A minibinder against a pentapeptide repeat protein

The starting design is a helical minibinder of 67 residues that lays its first two helices against a pentapeptide repeat-containing protein from Jiulongibacter sediminis. All structures and binding effects described here are computed, not measured.

Target: MIEGEVFKKIDFTSQKLKIDSYEACRFEGCNLEGAHLSGIKFIECEFVDCNLTNAHLKTTTLNEVVFSDCKMMGILFGDINPFLLDVTFNTCQLSLCSFYGLNLKNTAFTDCNLKDADFTDTDLTNCLFERCDLNGAHFERSNLQKADLRTAENYTIDPENNKLKGVLISLDGARGLLSKYGVKIS

Starting binder: MSAEKKAKARRLKRQLSLEQRETYMYLLYYVDEGMPEQARELAARFLAENPGSEAVRKIVELVLAEI

Modelled complex:
Amino acid sequence: MIEGEVFKKIDFTSQKLKIDSYEACRFEGCNLEGAHLSGIKFIECEFVDCNLTNAHLKTTTLNEVVFSDCKMMGILFGDINPFLLDVTFNTCQLSLCSFYGLNLKNTAFTDCNLKDADFTDTDLTNCLFERCDLNGAHFERSNLQKADLRTAENYTIDPENNKLKGVLISLDGARGLLSKYGVKIS
Amino acid sequence: MSAEKKAKARRLKRQLSLEQRETYMYLLYYVDEGMPEQARELAARFLAENPGSEAVRKIVELVLAEI
């Protein structure tokens, strides 16, 4: 177990992050692009200004992990260890990520780019999408009950194929629920 | 849990052994999954196996308050 360490500006593409449990660790300005993080446990960790684009998270544990100002494009989150999954994303580039099949209840995305993200079969109950760009994001059989989309932009969500009871939307965002019906709004 | 309760749990967790932290994580799991009877049973065993640990007692109390 590695506890309370700060990793600054380390290139983990040239020195492999040890398979271990990292508790209360902080990764600042680190390069984890394409890194193989399978089997690693991150508990109470912060990633700030890191590049995790195309990182491989198969069986990785993410419990009470915060990502801030991170490049995280193309990650297949659906392969993680679902045990006590608890993540927060602040100002992250998450385009082309897949959250397929995950339980993300109560998760917050703030100021995130989620273009073309996949939320198929994802539980997003009570999630916050604050100032997020959801252009091209795929919502299929997702649970968005009580989710807050009032400041989210560019989403298209089929109300007949997703659970929306109690979802919070803006008037401007409501057009994204009507695309299926071909309604013209001016 | 609230942010204040999470911060308290983190401080208590630093006083736990690795094995005790693993038990705490399963206790949280049962609560999060809506399995209160399993949570109470695990909590009782956790307390019984650690009778002198104030940290165990306090962290169990904190988690069970979520039921």

From helix 1, the binder's K6 forms a salt bridge with target D86, R10 with target E64, and K13 with target E44, while R14 reaches target E3, E23 and E44. From helix 2, R21 also pairs with target E3 and E23. Further along, the binder's M25, Y26, L28 and Y29 cover a hydrophobic loop patch formed by target F83 and L84. Each mutant is built on and compared with the baseline, the best design so far, and every substitution is in the binder.

1. After K13F+M25I, the binder is predicted to hold the target far more loosely than the baseline does. No reliable pose emerges. Phenylalanine cannot replace K13's salt bridge to target E44, and branched isoleucine may fit poorly where flexible M25 lies against target N63, F83 and L84. Either could be responsible.

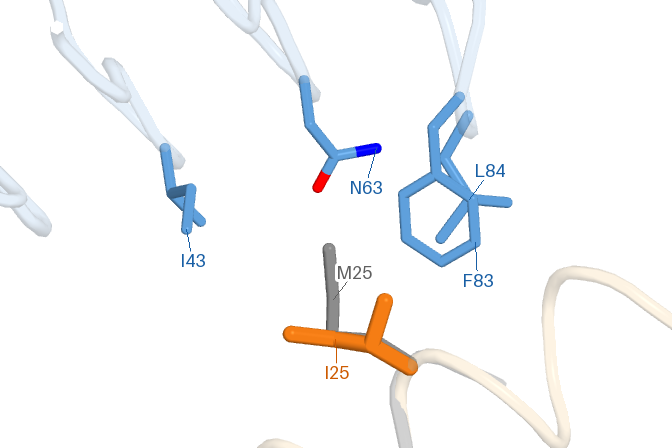
M25I laid onto the baseline pose near target I43, N63, F83 and L84, with the old side chain gray, the new one orange and target residues blue. Only one of the repeated predictions is pictured each time, with dashes for its possible hydrogen bonds; only those that persist from model to model count as bonds in the text.

2. Next to the baseline, the K13R+L28V mutant binds much worse in the prediction, with no dependable placement. Arginine keeps the charge that pairs with target E44, so suspicion falls more on valine, which may be too short to reach target L84 as L28 does.

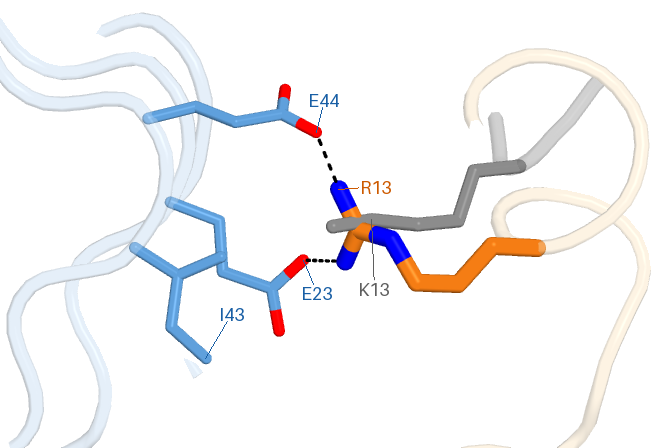
K13R with target E23, I43 and E44.

3. With R14F+L28I, predicted binding is far weaker. The model cannot settle on a pose. Phenylalanine takes the positive charge out of the cluster of target E3, E23 and E44, a likely heavy cost, though isoleucine also changes the shape offered to target L84.

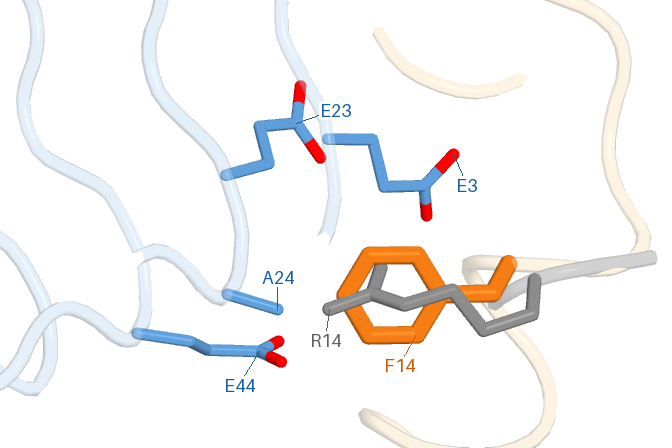
R14F laid onto the baseline pose near target E3, E23, A24 and E44.

4. Against the target, Y29W+D32Q is predicted to perform better than the baseline. W29 rests on target F83 and L84 as the tyrosine did, and Q32, like the aspartate, only grazes target L84. A larger ring, or one less charge beside this greasy patch, could help, but the contacts do not distinguish them. This becomes the baseline.

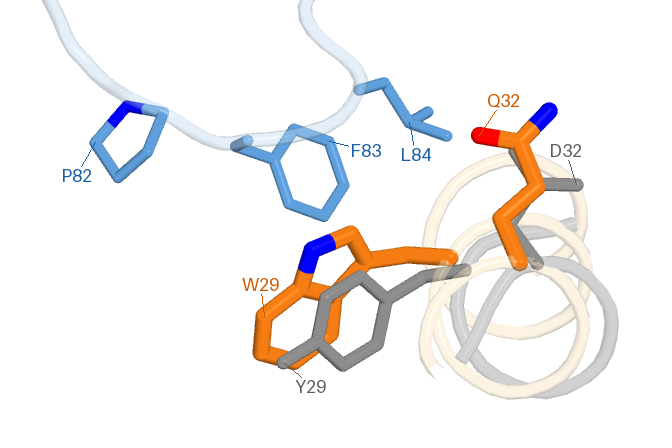
Y29W+D32Q with target P82, F83 and L84.

5. After R10Q+L28R+Q32Y+E33Q, the modelled hold on the target is much looser, and the pose is uncertain. Glutamine cannot keep R10's salt bridges, here to target E44 and E64, and R28 puts a charge where leucine met target L84. Q32 and E33 only brush target L84 and N103, respectively, so they seem less likely causes.

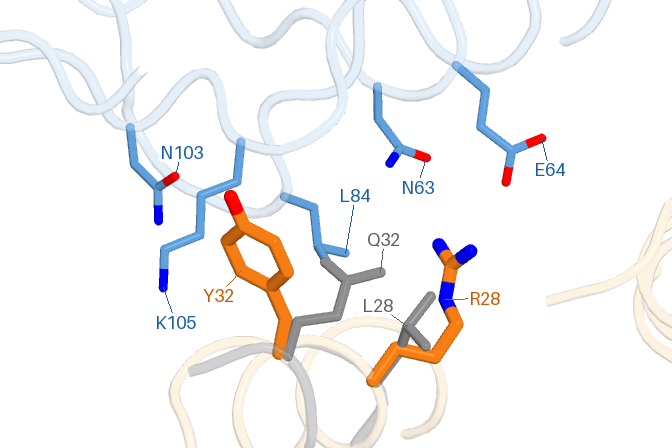
Q32Y and L28R laid onto the baseline pose near target N63, E64, L84, N103 and K105.

6. Compared with the baseline, K6E+R21Q+L28M+E33K is expected to bind far worse. There is no trustworthy complex to inspect, but K6E would set an acid against target D86, and R21Q removes the charge serving target E3 and E23. Any effect of M28 beside target L84, or of K33 at the rim, is obscured.

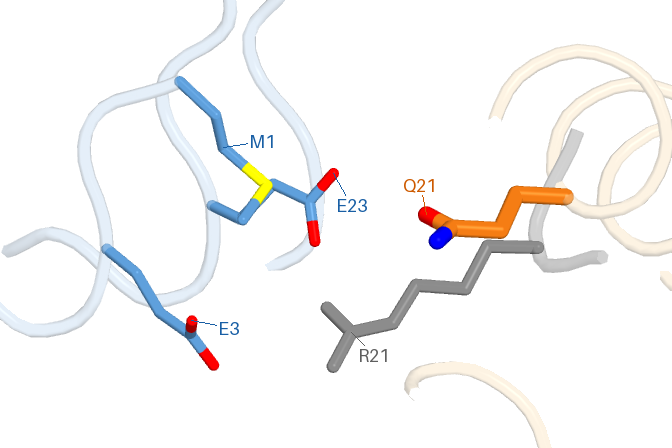
R21Q with target M1, E3 and E23.

7. With L18Y+A65S, the binder appears in the model to bind more tightly. Y18, in helix 2, lies against target M1 as the leucine did, perhaps with a broader face, while position 65 in helix 4 makes no lasting contact. A baseline salt bridge from K13 to target E23 disappears, so the contacts do not readily explain the gain. Both substitutions are carried forward.

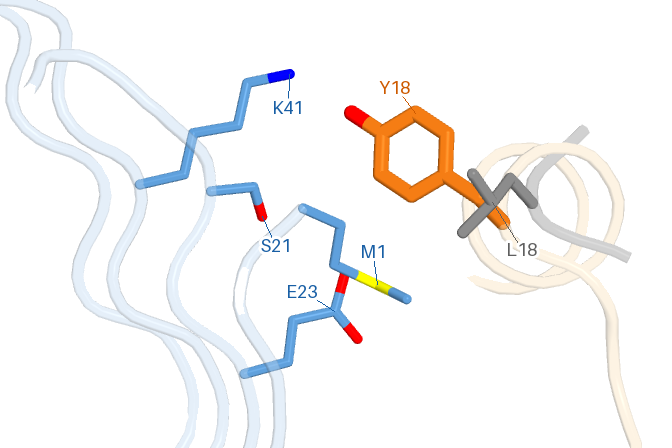
L18Y with target M1, S21, E23 and K41.

8. R10L+L28Y performs far worse than the baseline in the calculation, leaving no convincing pose. Leucine might still lean on target E44 but cannot form R10's salt bridge with target E64. Tyrosine may also be too bulky for L28's place against target L84.

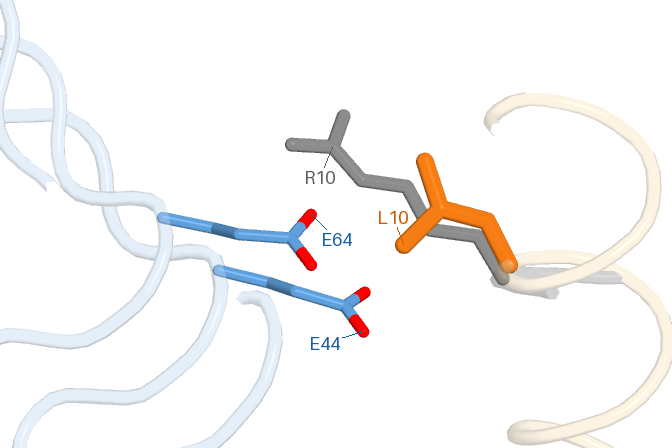
R10L laid onto the baseline pose near target E44 and E64.

9. After K13M+E22D+M25K+Q32N, the predicted grip is much looser than the baseline's. No pose is reliable. K13M gives up the charge facing target E44, and M25K would push a charge into the largely nonpolar site among target I43, N63, F83 and L84. The other substitutions shorten side chains that only skim target K41 and L84.

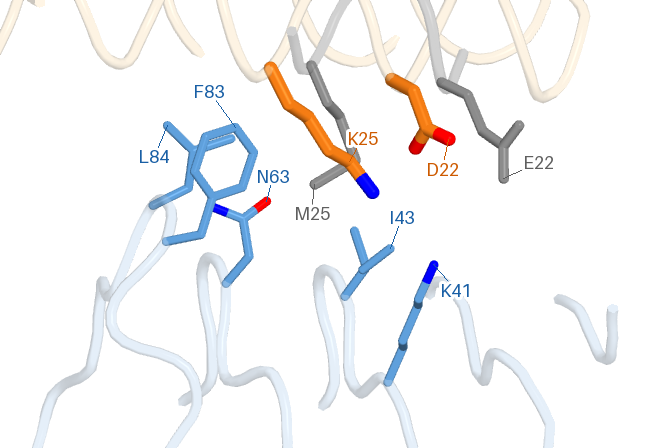
M25K and E22D with target K41, I43, N63, F83 and L84.

10. Next to the baseline, Y18R+E22W+M25L+Y26F is computed to bind far worse. Here the pose survives: R18 still meets target M1, F26 still meets target F83, and W22 packs against target K41, which the glutamate hardly touched. L25 keeps target F83 and L84 but loses target I43 and N63. Methionine's reach may therefore matter, although this mutant does not isolate it.

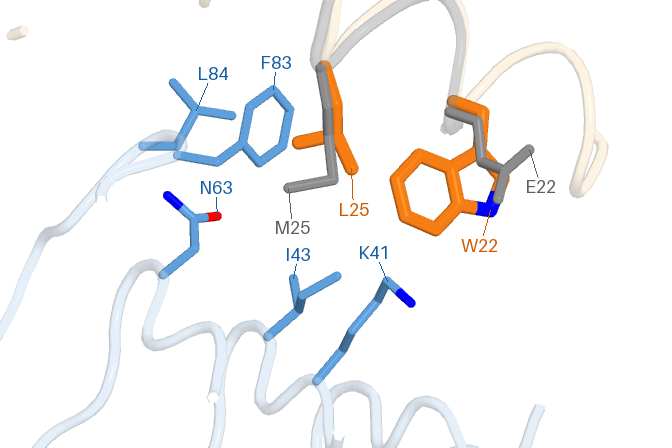
M25L and E22W with target K41, I43, N63, F83 and L84.

11. With K6E+R10S+K13V+Y18F, predicted binding drops sharply, and the binder has no well-defined placement. Helix 1 loses its charged partners for target D86, E64 and E44 together. That probably outweighs the change at position 18, where a ring remains available for target M1.

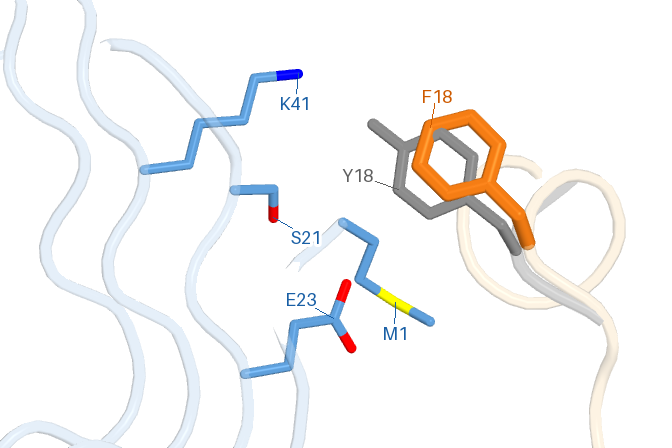
Y18F laid onto the baseline pose near target M1, S21, E23 and K41.

12. Against the target, L27V+E49D is predicted to outperform the baseline. Neither position 27 in helix 2 nor position 49 in helix 3 touches the target consistently, before or after. Elsewhere, K6 gains packing against target E64, suggesting a small shift in how the binder sits. This is the new baseline.

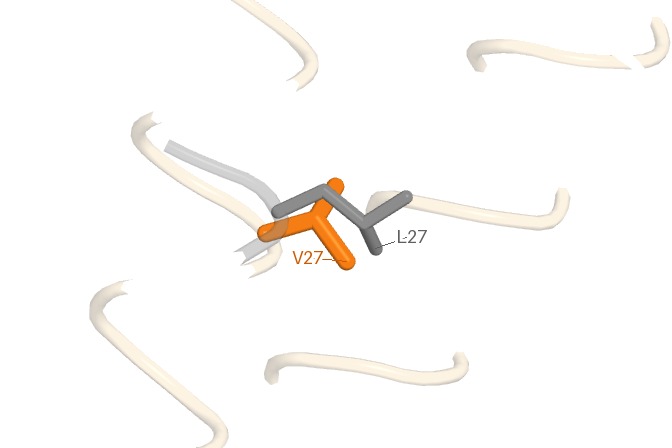
L27V, with no target residue close enough to draw.

13. After K13R+Y18E+Y26Q+W29Y, the binder is expected to hold on much more loosely. R13 pairs with target E23 as well as E44, so arginine itself looks compatible with this site, and Y29 keeps target F83 and L84. However, E18 and Q26 all but lose target M1 and F83, respectively, which suggests that losing those rings is costly. K6's packing on target E64 and a baseline salt bridge from E22 to target K41 also vanish.

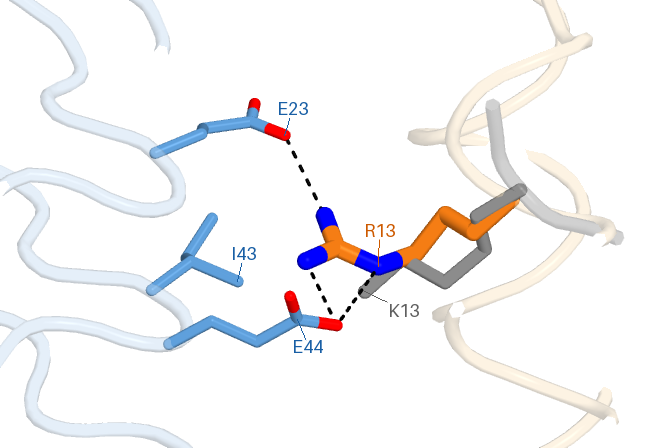
K13R with target E23, I43 and E44.

14. Relative to the baseline, L16M+E19P+Q38E+F46L binds better in the prediction. Position 16 lies in a loop, 19 near the start of helix 2, and 38 and 46 in helix 3, all without persistent target contact. K13 regains target E23, while E22 loses its salt bridge to target K41. Proline may help fix the start of the helix, but the contacts do not establish a cause. All four substitutions are kept.

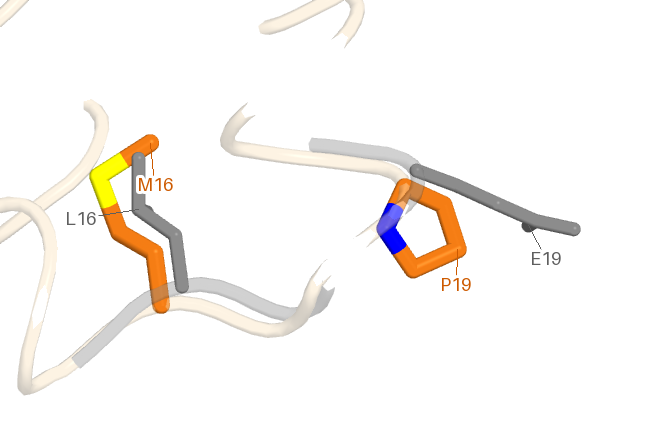
L16M and E19P, with no target residue close enough to draw.

15. With K6Q+R10S+R14E+Y26F, modelled binding is far weaker, and no credible pose remains. The charges facing target D86 and E64 are gone, and E14 would probably be repelled by target E3, E23 and E44. Y26F seems a lesser concern, since phenylalanine kept its contact with target F83 in mutant 10.

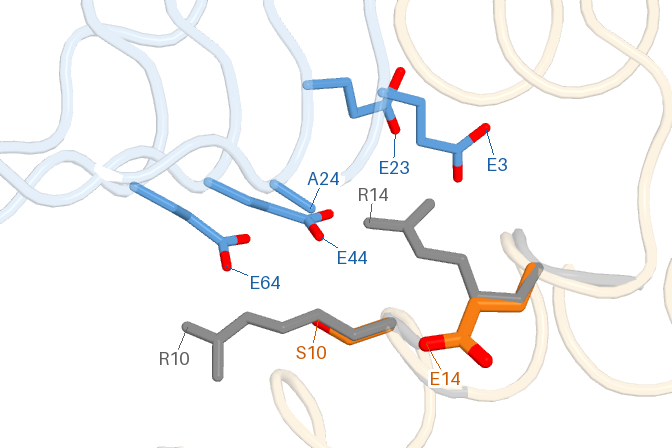
R14E and R10S laid onto the baseline pose near target E3, E23, A24, E44 and E64.

16. Y18F+R21K is predicted to perform worse than the baseline. F18 stays on target M1 but lacks the hydrogen bond that Y18 now makes to target E3. K21 keeps target E23 but loses E3. Nearby, K13 loses its salt bridge to target E23, and R14 those to target E3 and E23. The tyrosine hydroxyl, the arginine's broad guanidinium group, or both may organize this network.

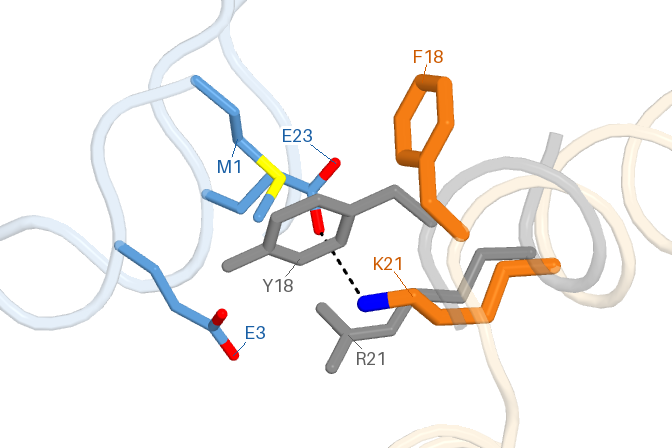
R21K and Y18F with target M1, E3 and E23.

17. After Y30D+K58R, the binder is predicted to hold the target about as tightly as the baseline does. Position 30 in helix 2 and position 58 in helix 4 make no sustained target contact with either side chain, consistent with the neutral result. The baseline stays.

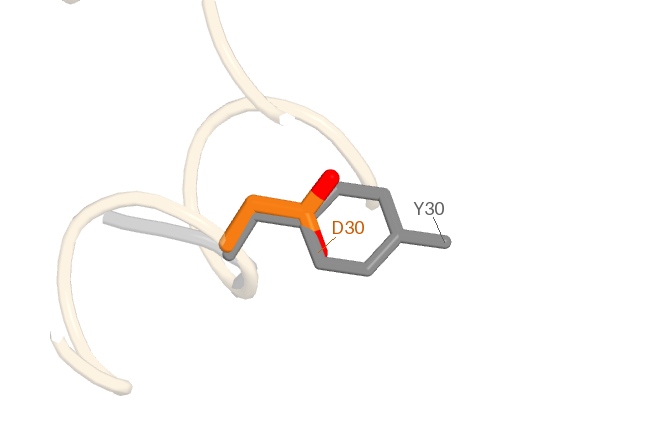
Y30D, with no target residue close enough to draw.

The best design overall is mutant 14, which carries L16M+L18Y+E19P+L27V+Y29W+D32Q+Q38E+F46L+E49D+A65S. Its interface is modelled with confidence, and it is predicted to bind far better than the starting design.

Final binder: MSAEKKAKARRLKRQMSYPQRETYMYVLWYVQEGMPEEARELAARLLADNPGSEAVRKIVELVLSEI

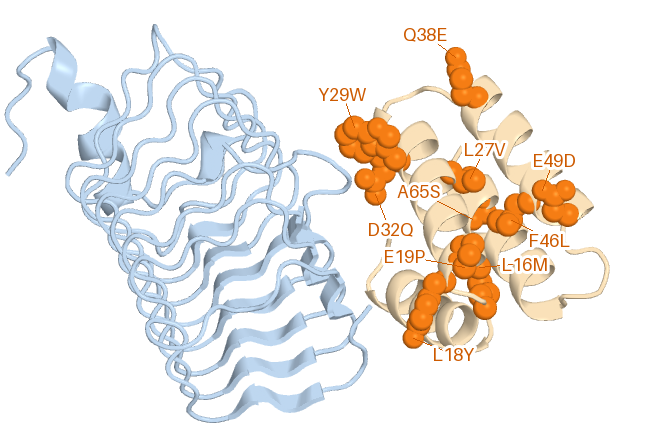
The final complex, with the target pale blue, the binder pale orange and side chains that differ from the start as orange spheres.

The predictions favor a binder that meets the target's acids with long, positively charged side chains: K6 for target D86, R10 for E64, K13 for E23 and E44, R14 for E3, E23 and E44, and R21 for E3 and E23. Beside them, tyrosine at binder position 18 offers a ring to target M1 and a hydroxyl to target E3.

At the hydrophobic patch, they favor nonpolar and aromatic residues: flexible M25 spanning target I43, N63, F83 and L84, a ring at 26 on target F83, L28 on target L84, and W29, which in the final design covers target P82, F83 and L84. Changes away from the interface can also improve predicted binding, for reasons the contacts leave unclear.

Every substitution was tested in company, so individual assignments remain inferences. Still, the predictions argue against neutralizing or reversing the basic residues, putting charge into the hydrophobic patch, dropping the rings at 18 and 26, or replacing M25 or L28, even with close chemical relatives.